Mutating a minibinder against a gamma-glutamyl-gamma-aminobutyrate hydrolase family protein

An arginine on a loop marks one side of this site, which continues across helices bearing alanines and glutamines. The target is a gamma-glutamyl-gamma-aminobutyrate hydrolase family protein from an Anaerolineae bacterium, possibly just one domain, and the binder had 92 residues. All structures and binding outcomes here were computed, not measured.

Target sequence: MPRPRIGITTSYKDHRQSVDTHYAQAIEAAGGLPLIVPIFETADAAAEFASLLDGLVITGGPGIVRGLIGTLPDDLEQVDPARDQNDTLIYAAVQDRPILGICYGMQFINAQAGGTLYADVQMQKPGSLIHSADRGGTTHPVRFDSDSHIAQIMGIPELETNTYHIQAVGTVGNRLKAVGFGPDGVIEVIESDDGRMIGVQFHPERMADRTRPLFQDFVNRCRHK

Starting binder: MDEAREAFDRLSPESKEVLGEAFEEAVKEYREKGEDGNFNAFLSNLFYEYMDRSGKTDLTPTALIVALLRIAYEDGELSAEEVIEALEELFE

Co-folded model of the target and the binder:
């Protein structure tokens, strides 16, 4: 059977697209075929490209600007409007296929559903850990709800994760559920009610063997039978 | 907005009726929340009401209509009420 074709979104700046190579490597290692998603000029072109996909990874990125509570801090560059718009189009065009949102991608999924994002969780949520490595944050455990899809995928109730984020989910959007939490209550995993989408706040693409089950499950769900 | 009209025109007559029903329900829910209303949640609900009612028929054109309106709203091109008016005009 052919490999599932999995779109991988990118950052955009100064007429250049860029994305960390770990995303494509994680998808290929799990048996998927990674496809880099271009920036489209029209909704029809985005939809036509999306028809080639069996699933989508929405990658990490700069600061999300939708659903904000507060103002982005000086040490967080906001997302380019071209990426924001293109992700909106491609996300809509794959509405019936599995989606994995990573870091920015988790926040994007939540905002599309009407949820909110702290612009700066360290400043806005009293008692929170430092979740940005650049500000001195270190790894921390993420606890999964026992009945969540992520807990079943990983086969463990808790995972020690990296942390590279200033923003965090505030309220969870429509048809989404928070199922993973840092020790400070920061939401680290969301899942859609229909099981189609998982968002994670940490970067599993950089965790090698420890998160291989997540990518394997995602690629397997993208297979058509 | 031209793209949204084009996508709408690709819907079957049956799908246009279903979208109209989904729109009426989503607007009703949005307005019932008053100041607690969330327009991005409205747009999400509009699509899911449509999908539930349509049996997943004409999903791509409808998803594009919603996405294009979301972009116009989020970029400040249209207010929430202007998006609702734009949707109402599609049915005329």
């Amino acid at each position: 059977m052919p490999r599932p074709r999995i779109g991988i979104t990118t950052s955009y700046k100064d007429h250049r697209q860029s994305v960390d190579t770990h995303y494509a490597q994680a998808i290929e290692a799990a048996g998927g075929l990674p496809l880099i998603v271009p920036i489209f000029e029209t909704a029809d072109a985005a939809a036509e490209f999306a028809s080639l996909l069996d699933g989508l990874v929405i990658t990490g990125g700069p600061g999300i600007v939708r659903g904000l509570i507060g103002t982005l801090p000086d040490d967080l560059e906001q997302v380019d409007p071209a990426r924001d718009q293109n992700d909106t189009l491609i996300y809509a065009a794959v509405q019936d296929r599995p989606i994995l949102g990573i870091c920015y991608g988790m926040q994007f999924i939540n905002a599309q559903a009407g949820g909110t994002l702290y612009a700066d969780v360290q400043m806005q949520k009293p008692g929170s850990l430092i979740h940005s490595a650049d500000r001195g944050g270190t790894t921390h455990p993420v606890r999964f709800d026992s009945d969540s899809h992520i807990a079943q995928i990983m086969g463990i109730p808790e995972l020690e994760t990296n942390t590279y984020h200033i923003q965090a989910v505030g309220t969870v959007g429509n048809r989404l559920k928070a199922v993973g939490f840092g020790p400070d209550g920061v939401i680290e995993v969301i899942e859609s009610d229909d099981g189609r989408m998982i968002g994670v706040q940490f970067h599993p693409e950089r965790m090698a063997d420890r998160t291989r089950p997540l990518f394997q499950d995602f690629v397997n769900r993208c297979r058509h039978k | 907005m031209d793209e949204a009209r084009e996508a709408f025109d690709r819907l079957s007559p049956e799908s246009k009726e279903v979208l109209g029903e989904a729109f009426e329900e989503a607007v009703k829910e949005y307005r019932e929340k008053g100041e607690d209303g969330n327009f991005n949640a409205f747009l999400s609900n509009l699509f899911y009401e449509y999908m539930d009612r349509s049996g997943k028929t004409d999903l791509t054109p409808t998803a594009l209509i919603v996405a294009l309106l979301r972009i116009a709203y989020e970029d400040g091109e249209l207010s929430a009420e202007e998006v609702i008016e734009a949707l109402e005009e599609l049915f005329e």

Each step mutated the parent, meaning the best binder up to that point, and was compared with it.

Step 1. A67→S and D75→S changed helix 4. A67 had grazed target T88, L89 and A92, while D75 had made a salt bridge with target R66 and a hydrogen bond to Q85. Predicted binding was weaker, and the parent stayed. S67 grazed the same residues, but S75 held no lasting contact. Losing the aspartate's interactions may have mattered, as may putting a hydroxyl in a largely nonpolar spot.

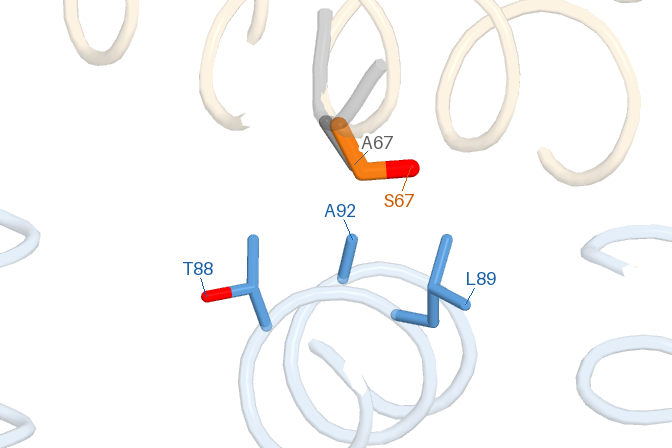
A67→S beside target T88, L89 and A92, with the old side chain gray, the new one orange and target residues blue. Each close-up shows one of several predicted models, with close polar atoms joined by dashes; the text goes by what most predictions agree on, which may be fewer bonds.

Step 2. S44→V and F47→W in helix 3 came with L59→V in helix 4. S44 had rested on target A113 and F47 on Q95, while L59 had no steady partner. The variant badly underperformed in silico and was dropped. It could not be placed reliably on the target. Crowding by valine or tryptophan was plausible, but the mutations could not be separated.

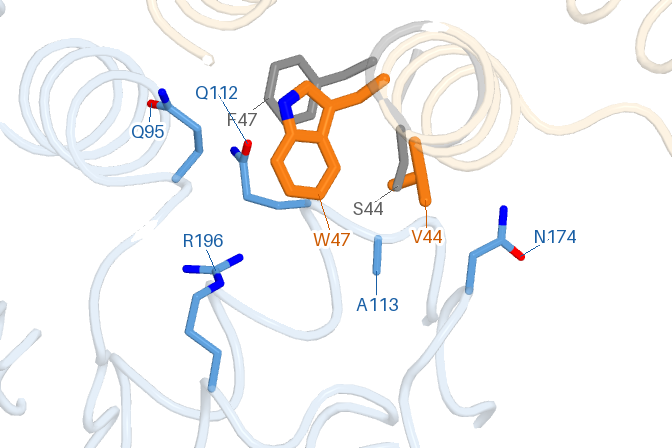
S44→V and F47→W overlaid on the parent's pose, with target Q95, Q112, A113, N174 and R196.

Step 3. L59→S was paired with E74→I. L59 had lacked a stable contact, whereas E74 had engaged target R66 through packing, a backbone hydrogen bond and a salt bridge, while lying near the like-charged D84. The predicted effect was strongly negative, so neither was kept. S59 brushed target D96, and I74 retained only the packing on R66. The cost could have come from those lost polar interactions or from leucine's missing support of the binder's fold.

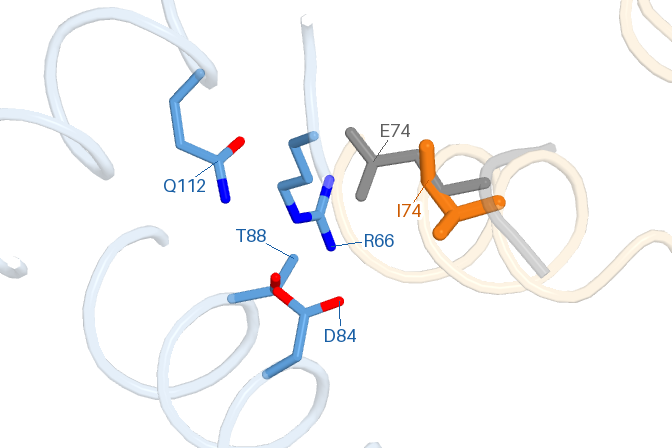
E74→I with target R66, D84, T88 and Q112.

Step 4. M51→R replaced a helix 3 methionine that had made no regular contact with the target. This variant outperformed in silico and became the parent. R51 formed a salt bridge with target D194, and binder A67 settled against target T88. The longer reach and new charge pair probably outweighed repulsion from the nearby target R175 and R196.

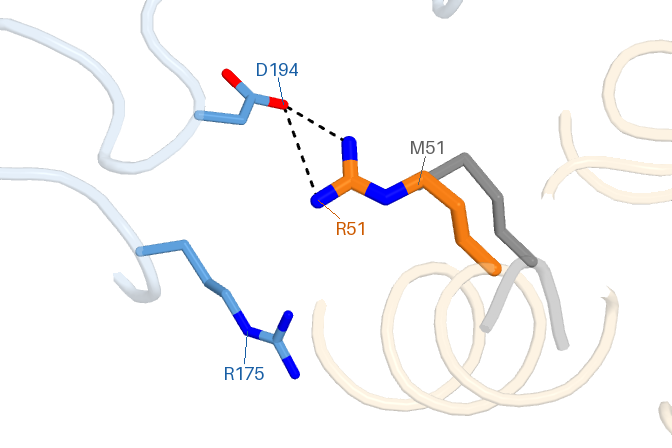
M51→R with target R175 and D194.

Step 5. N40→Y, Y48→N and E74→N came together. N40 had skimmed target A111, Q112 and G114, Y48 had leaned on R175, and E74 had been bonded to R66. Predicted binding was stronger, and all three were carried forward. Y40 and N74 both lay against target R66, and N48 still met R175. The salt bridges from binder E74, D75 and R51 disappeared, as did like-charge pairings of binder E74 with target D84 and binder E6 with target D44. New packing and reduced repulsion may have compensated, though no mutation could be credited alone.

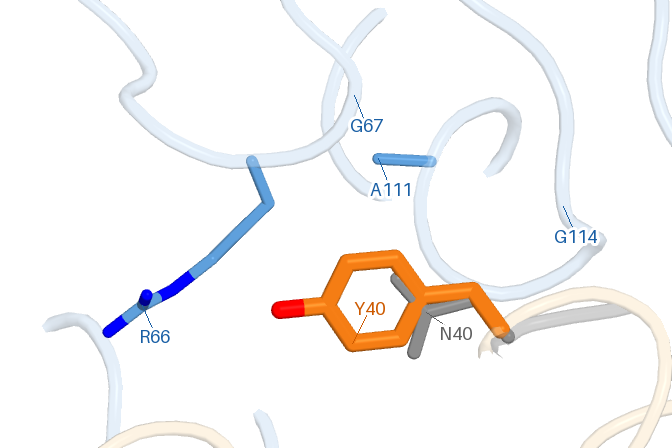
N40→Y with target R66, G67, A111 and G114.

Step 6. R51→K and R70→N replaced two arginines. R51 had sat near target R175 and R196, and R70 had packed on target Q112 while hydrogen-bonding to its side chain and backbone. The variant fared far worse in silico, leaving the parent in place. No dependable complex emerged. Asparagine was probably too short to reproduce the hold on Q112, although the lysine could have contributed.

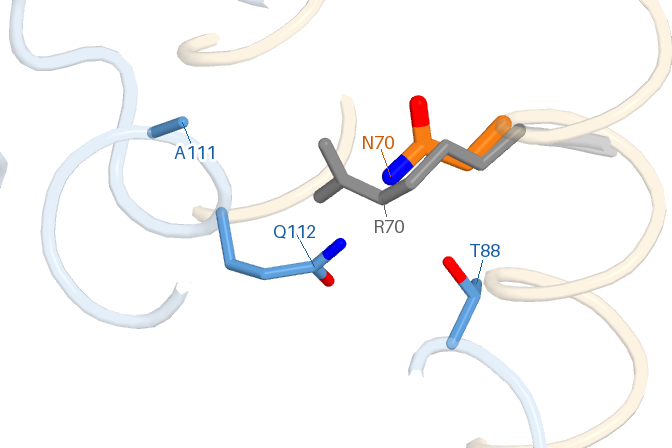
R70→N superimposed on the parent's pose, with target T88, A111 and Q112.

Step 7. Y40→H and L68→M altered residues that had lain against target R66 and A43, respectively. The predicted effect was about neutral, and the parent was retained. H40 only brushed target R66, A111, Q112 and G114, while M68 kept the packing on A43. Both seemed tolerable, unless a gain from one masked a loss from the other.

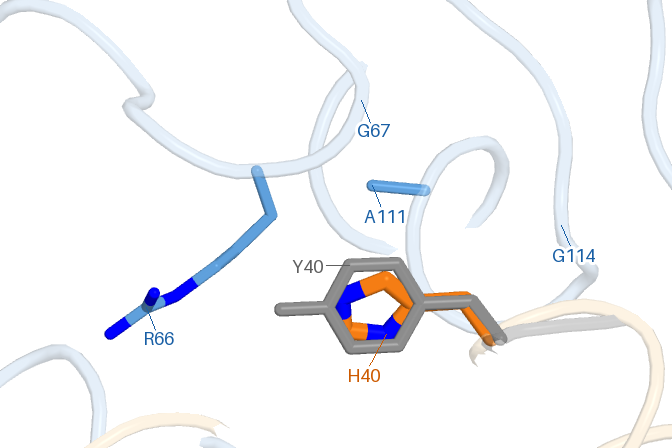
Y40→H with target R66, G67, A111 and G114.

Step 8. N38→H was combined with N48→Q. N38, in a loop, had hydrogen-bonded to the backbone of target G114, and N48 had touched R175. Predicted binding was much weaker, and both were discarded. H38 merely grazed target T116, while Q48 stayed on R175. Binder A41 lost its backbone hydrogen bond to target N174, and binder L64 left target A93. The R51 salt bridge to target D194 returned, along with binder E6's proximity to target D44. The lost hydrogen bonds suggested that this edge of the binder had loosened.

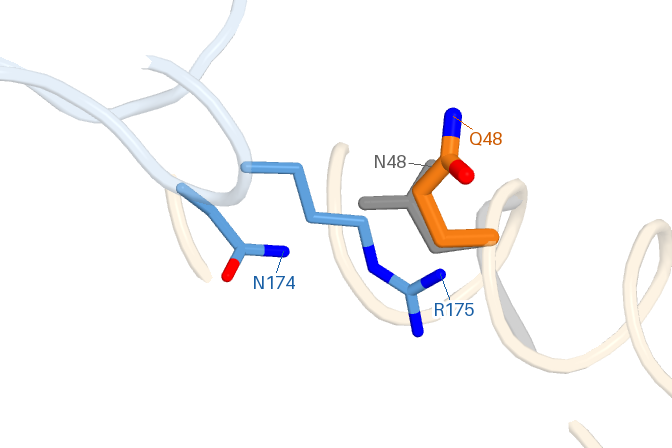
N48→Q with target N174 and R175.

Step 9. The mutations were Y40→F, A63→E and N74→G. Y40 and N74 had both contacted target R66, and A63 had fitted against A92 and Q95. A large negative effect was predicted, so the parent stood. The binder's placement was uncertain. Glutamate may have been too large and charged for the alanine's space, and glycine may have destabilized helix 4.

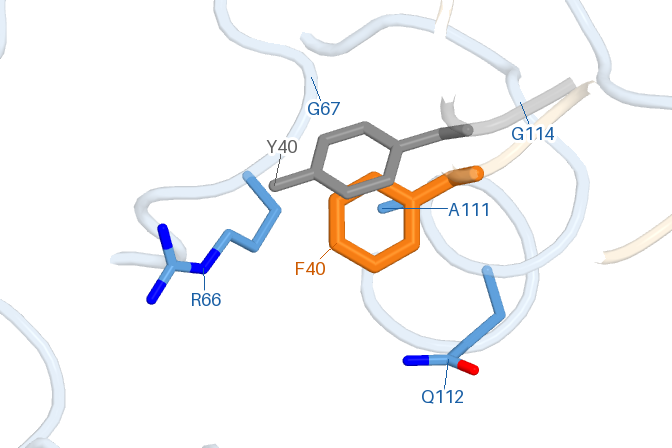
Y40→F laid onto the parent's pose, with target R66, G67, A111, Q112 and G114.

Step 10. A67→I enlarged a residue that had lightly touched target T88 and A92. It underperformed by a wide margin in silico and was rejected. The prediction gave no trustworthy arrangement. Most likely the branched side chain did not fit between the closely apposed helices, so light contact had not meant spare room.

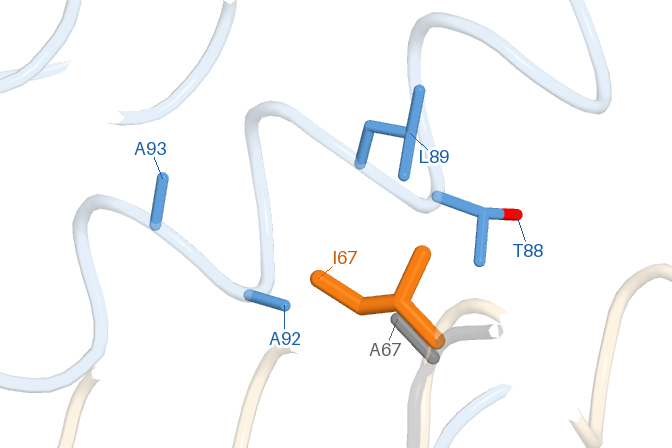
A67→I overlaid on the parent's pose, with target T88, L89, A92 and A93.

Step 11. R51→H accompanied A63→W. R51 had been close to target R175 and R196, and A63 had nestled against A92 and Q95. Predicted binding was far weaker, and the parent was unchanged. No convincing binding mode was found. As with glutamate, a larger residue at 63 may have forced the helices apart, but the loss of R51 was also a suspect.

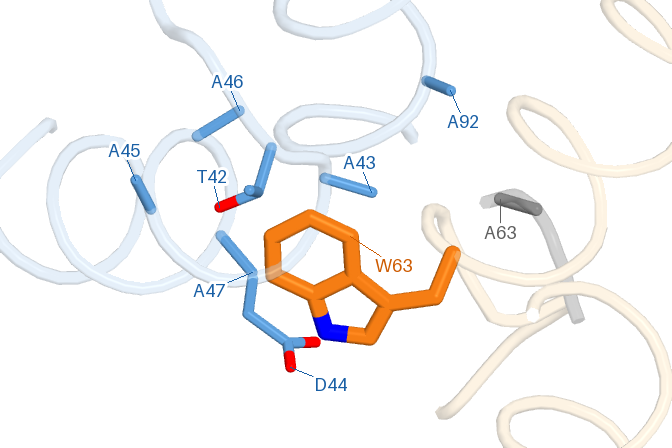
A63→W superimposed on the parent's pose, with target T42, A43, D44, A45, A46, A47 and A92.

Step 12. Y40→I and R70→G replaced the tyrosine on target R66 and the arginine bonded to target Q112. The predicted effect was heavily negative, and neither went forward. The binder shifted, I40 lay on target G114, G70 made no steady contact, and binder L64 slipped off target A93. Together with step 6, this suggested that R70 was an anchor, although it was never mutated alone.

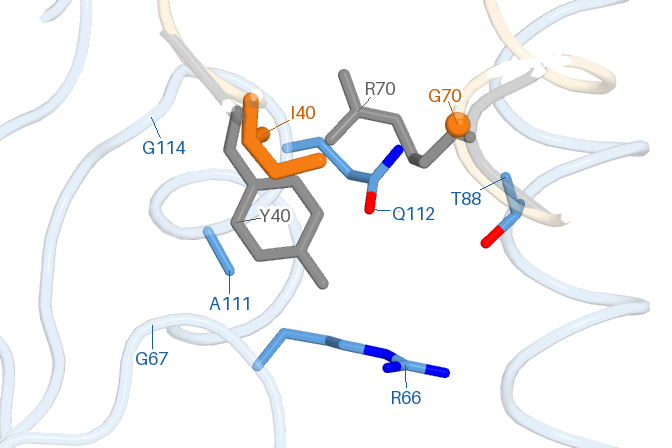
Y40→I and R70→G with target R66, G67, T88, A111, Q112 and G114.

Step 13. D52→W, L59→I and I71→F were made together. D52 had formed a salt bridge with target R175, L59 by now rested on Q95, and I71 had packed against Q85, T88 and L89. The variant greatly underperformed in silico and was set aside. Its position on the target was unresolved. The missing acid, altered branching at 59 or an oversized ring at 71 could each have been responsible.

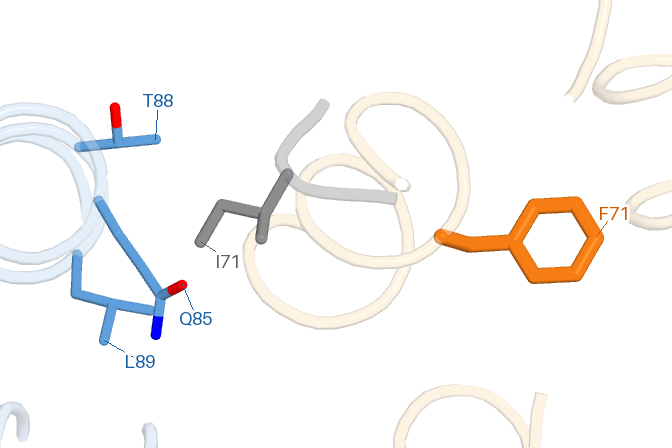
I71→F laid onto the parent's pose, with target Q85, T88 and L89.

Step 14. L68→V shortened the helix 4 residue that had covered target A43. Predicted binding was weaker, so leucine stayed. V68 scarcely reached A43, and binder L64 lost contact with target A93. Since methionine had preserved the A43 contact, this position seemed to need a nonpolar side chain of sufficient length.

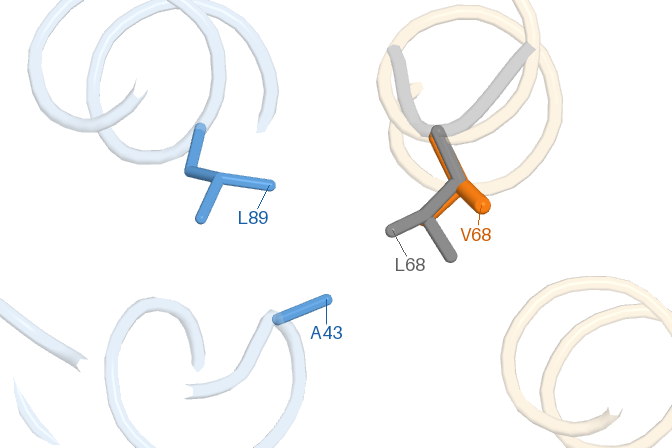
L68→V with target A43 and L89.

Step 15. L59→Q put an amide in place of the leucine against target Q95. The predicted effect was sharply negative, and the parent was kept. The complex could not be modelled with confidence. Valine, serine and isoleucine here had also appeared in much poorer variants, though alongside other mutations. Leucine's shape and hydrophobicity may both have mattered, for the interface or the binder's own packing.

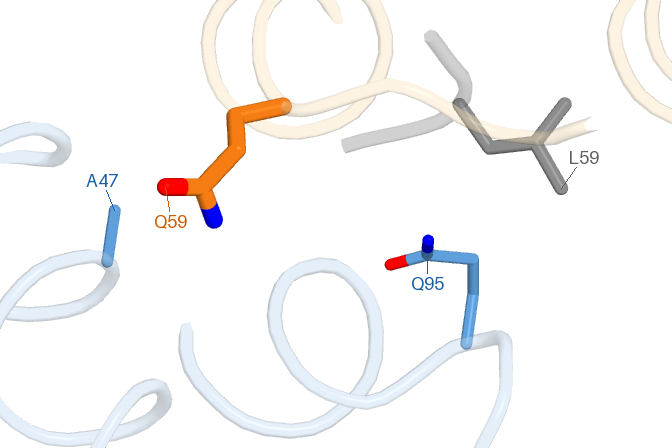
L59→Q overlaid on the parent's pose, with target A47 and Q95.

Step 16. F47→L was paired with P61→T. F47 had pressed on target Q95, while P61, in helix 4, had no consistent contact. The variant outperformed in silico and replaced the parent. L47 still packed on Q95, and T61 remained without a partner. Binder R51 gained a hydrogen bond to the backbone of target Q95 and was no longer near R175, while binder L64 added packing on target A47 and L89. The smaller leucine may have allowed closer seating, or removing proline may have adjusted helix 4.

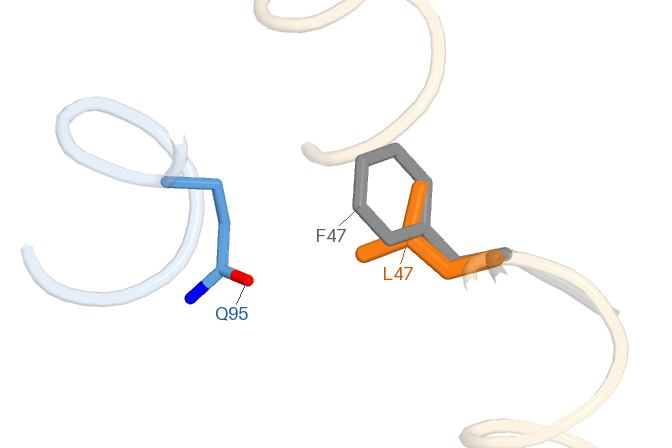
F47→L with target Q95.

The best design overall came from step 16 and carried N40→Y, F47→L, Y48→N, M51→R, P61→T and E74→N. It far outperformed the starting binder in silico, with a confidently predicted interface.

Final binder: MDEAREAFDRLSPESKEVLGEAFEEAVKEYREKGEDGNFYAFLSNLLNEYRDRSGKTDLTTTALIVALLRIAYNDGELSAEEVIEALEELFE

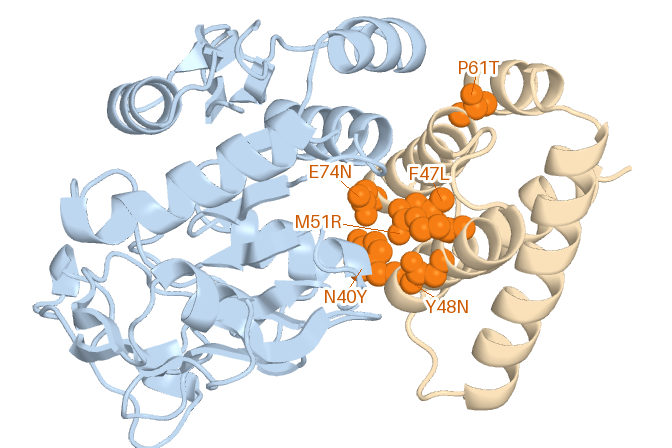
The final complex, target pale blue and binder pale orange, with side chains that differ from the start as orange spheres.

Against this target, the predictions favored a close, mostly nonpolar fit along binder helix 4. That meant leucine at 59 against target Q95, small alanines at 63 and 67 near A92, leucine at 64 on A47, L89 and A93, a long nonpolar residue at 68 over A43, and isoleucine at 71 on Q85, T88 and L89. The evidence was clearest at 59, 67 and 68, which were mutated singly.

Around that core, the favored binder had R70 bonded to target Q112, R51 to Q95, N38 to the G114 backbone and D52 to R175. Its S44 and L47 packed on target A113 and Q95. Target R66 was met by binder Y40 and N74 and did not appear to require a salt bridge. The predictions argued against bulk at 67, glutamine at 59 and shortening 68, and, less directly, against enlarging 63 or giving up N38 or R70.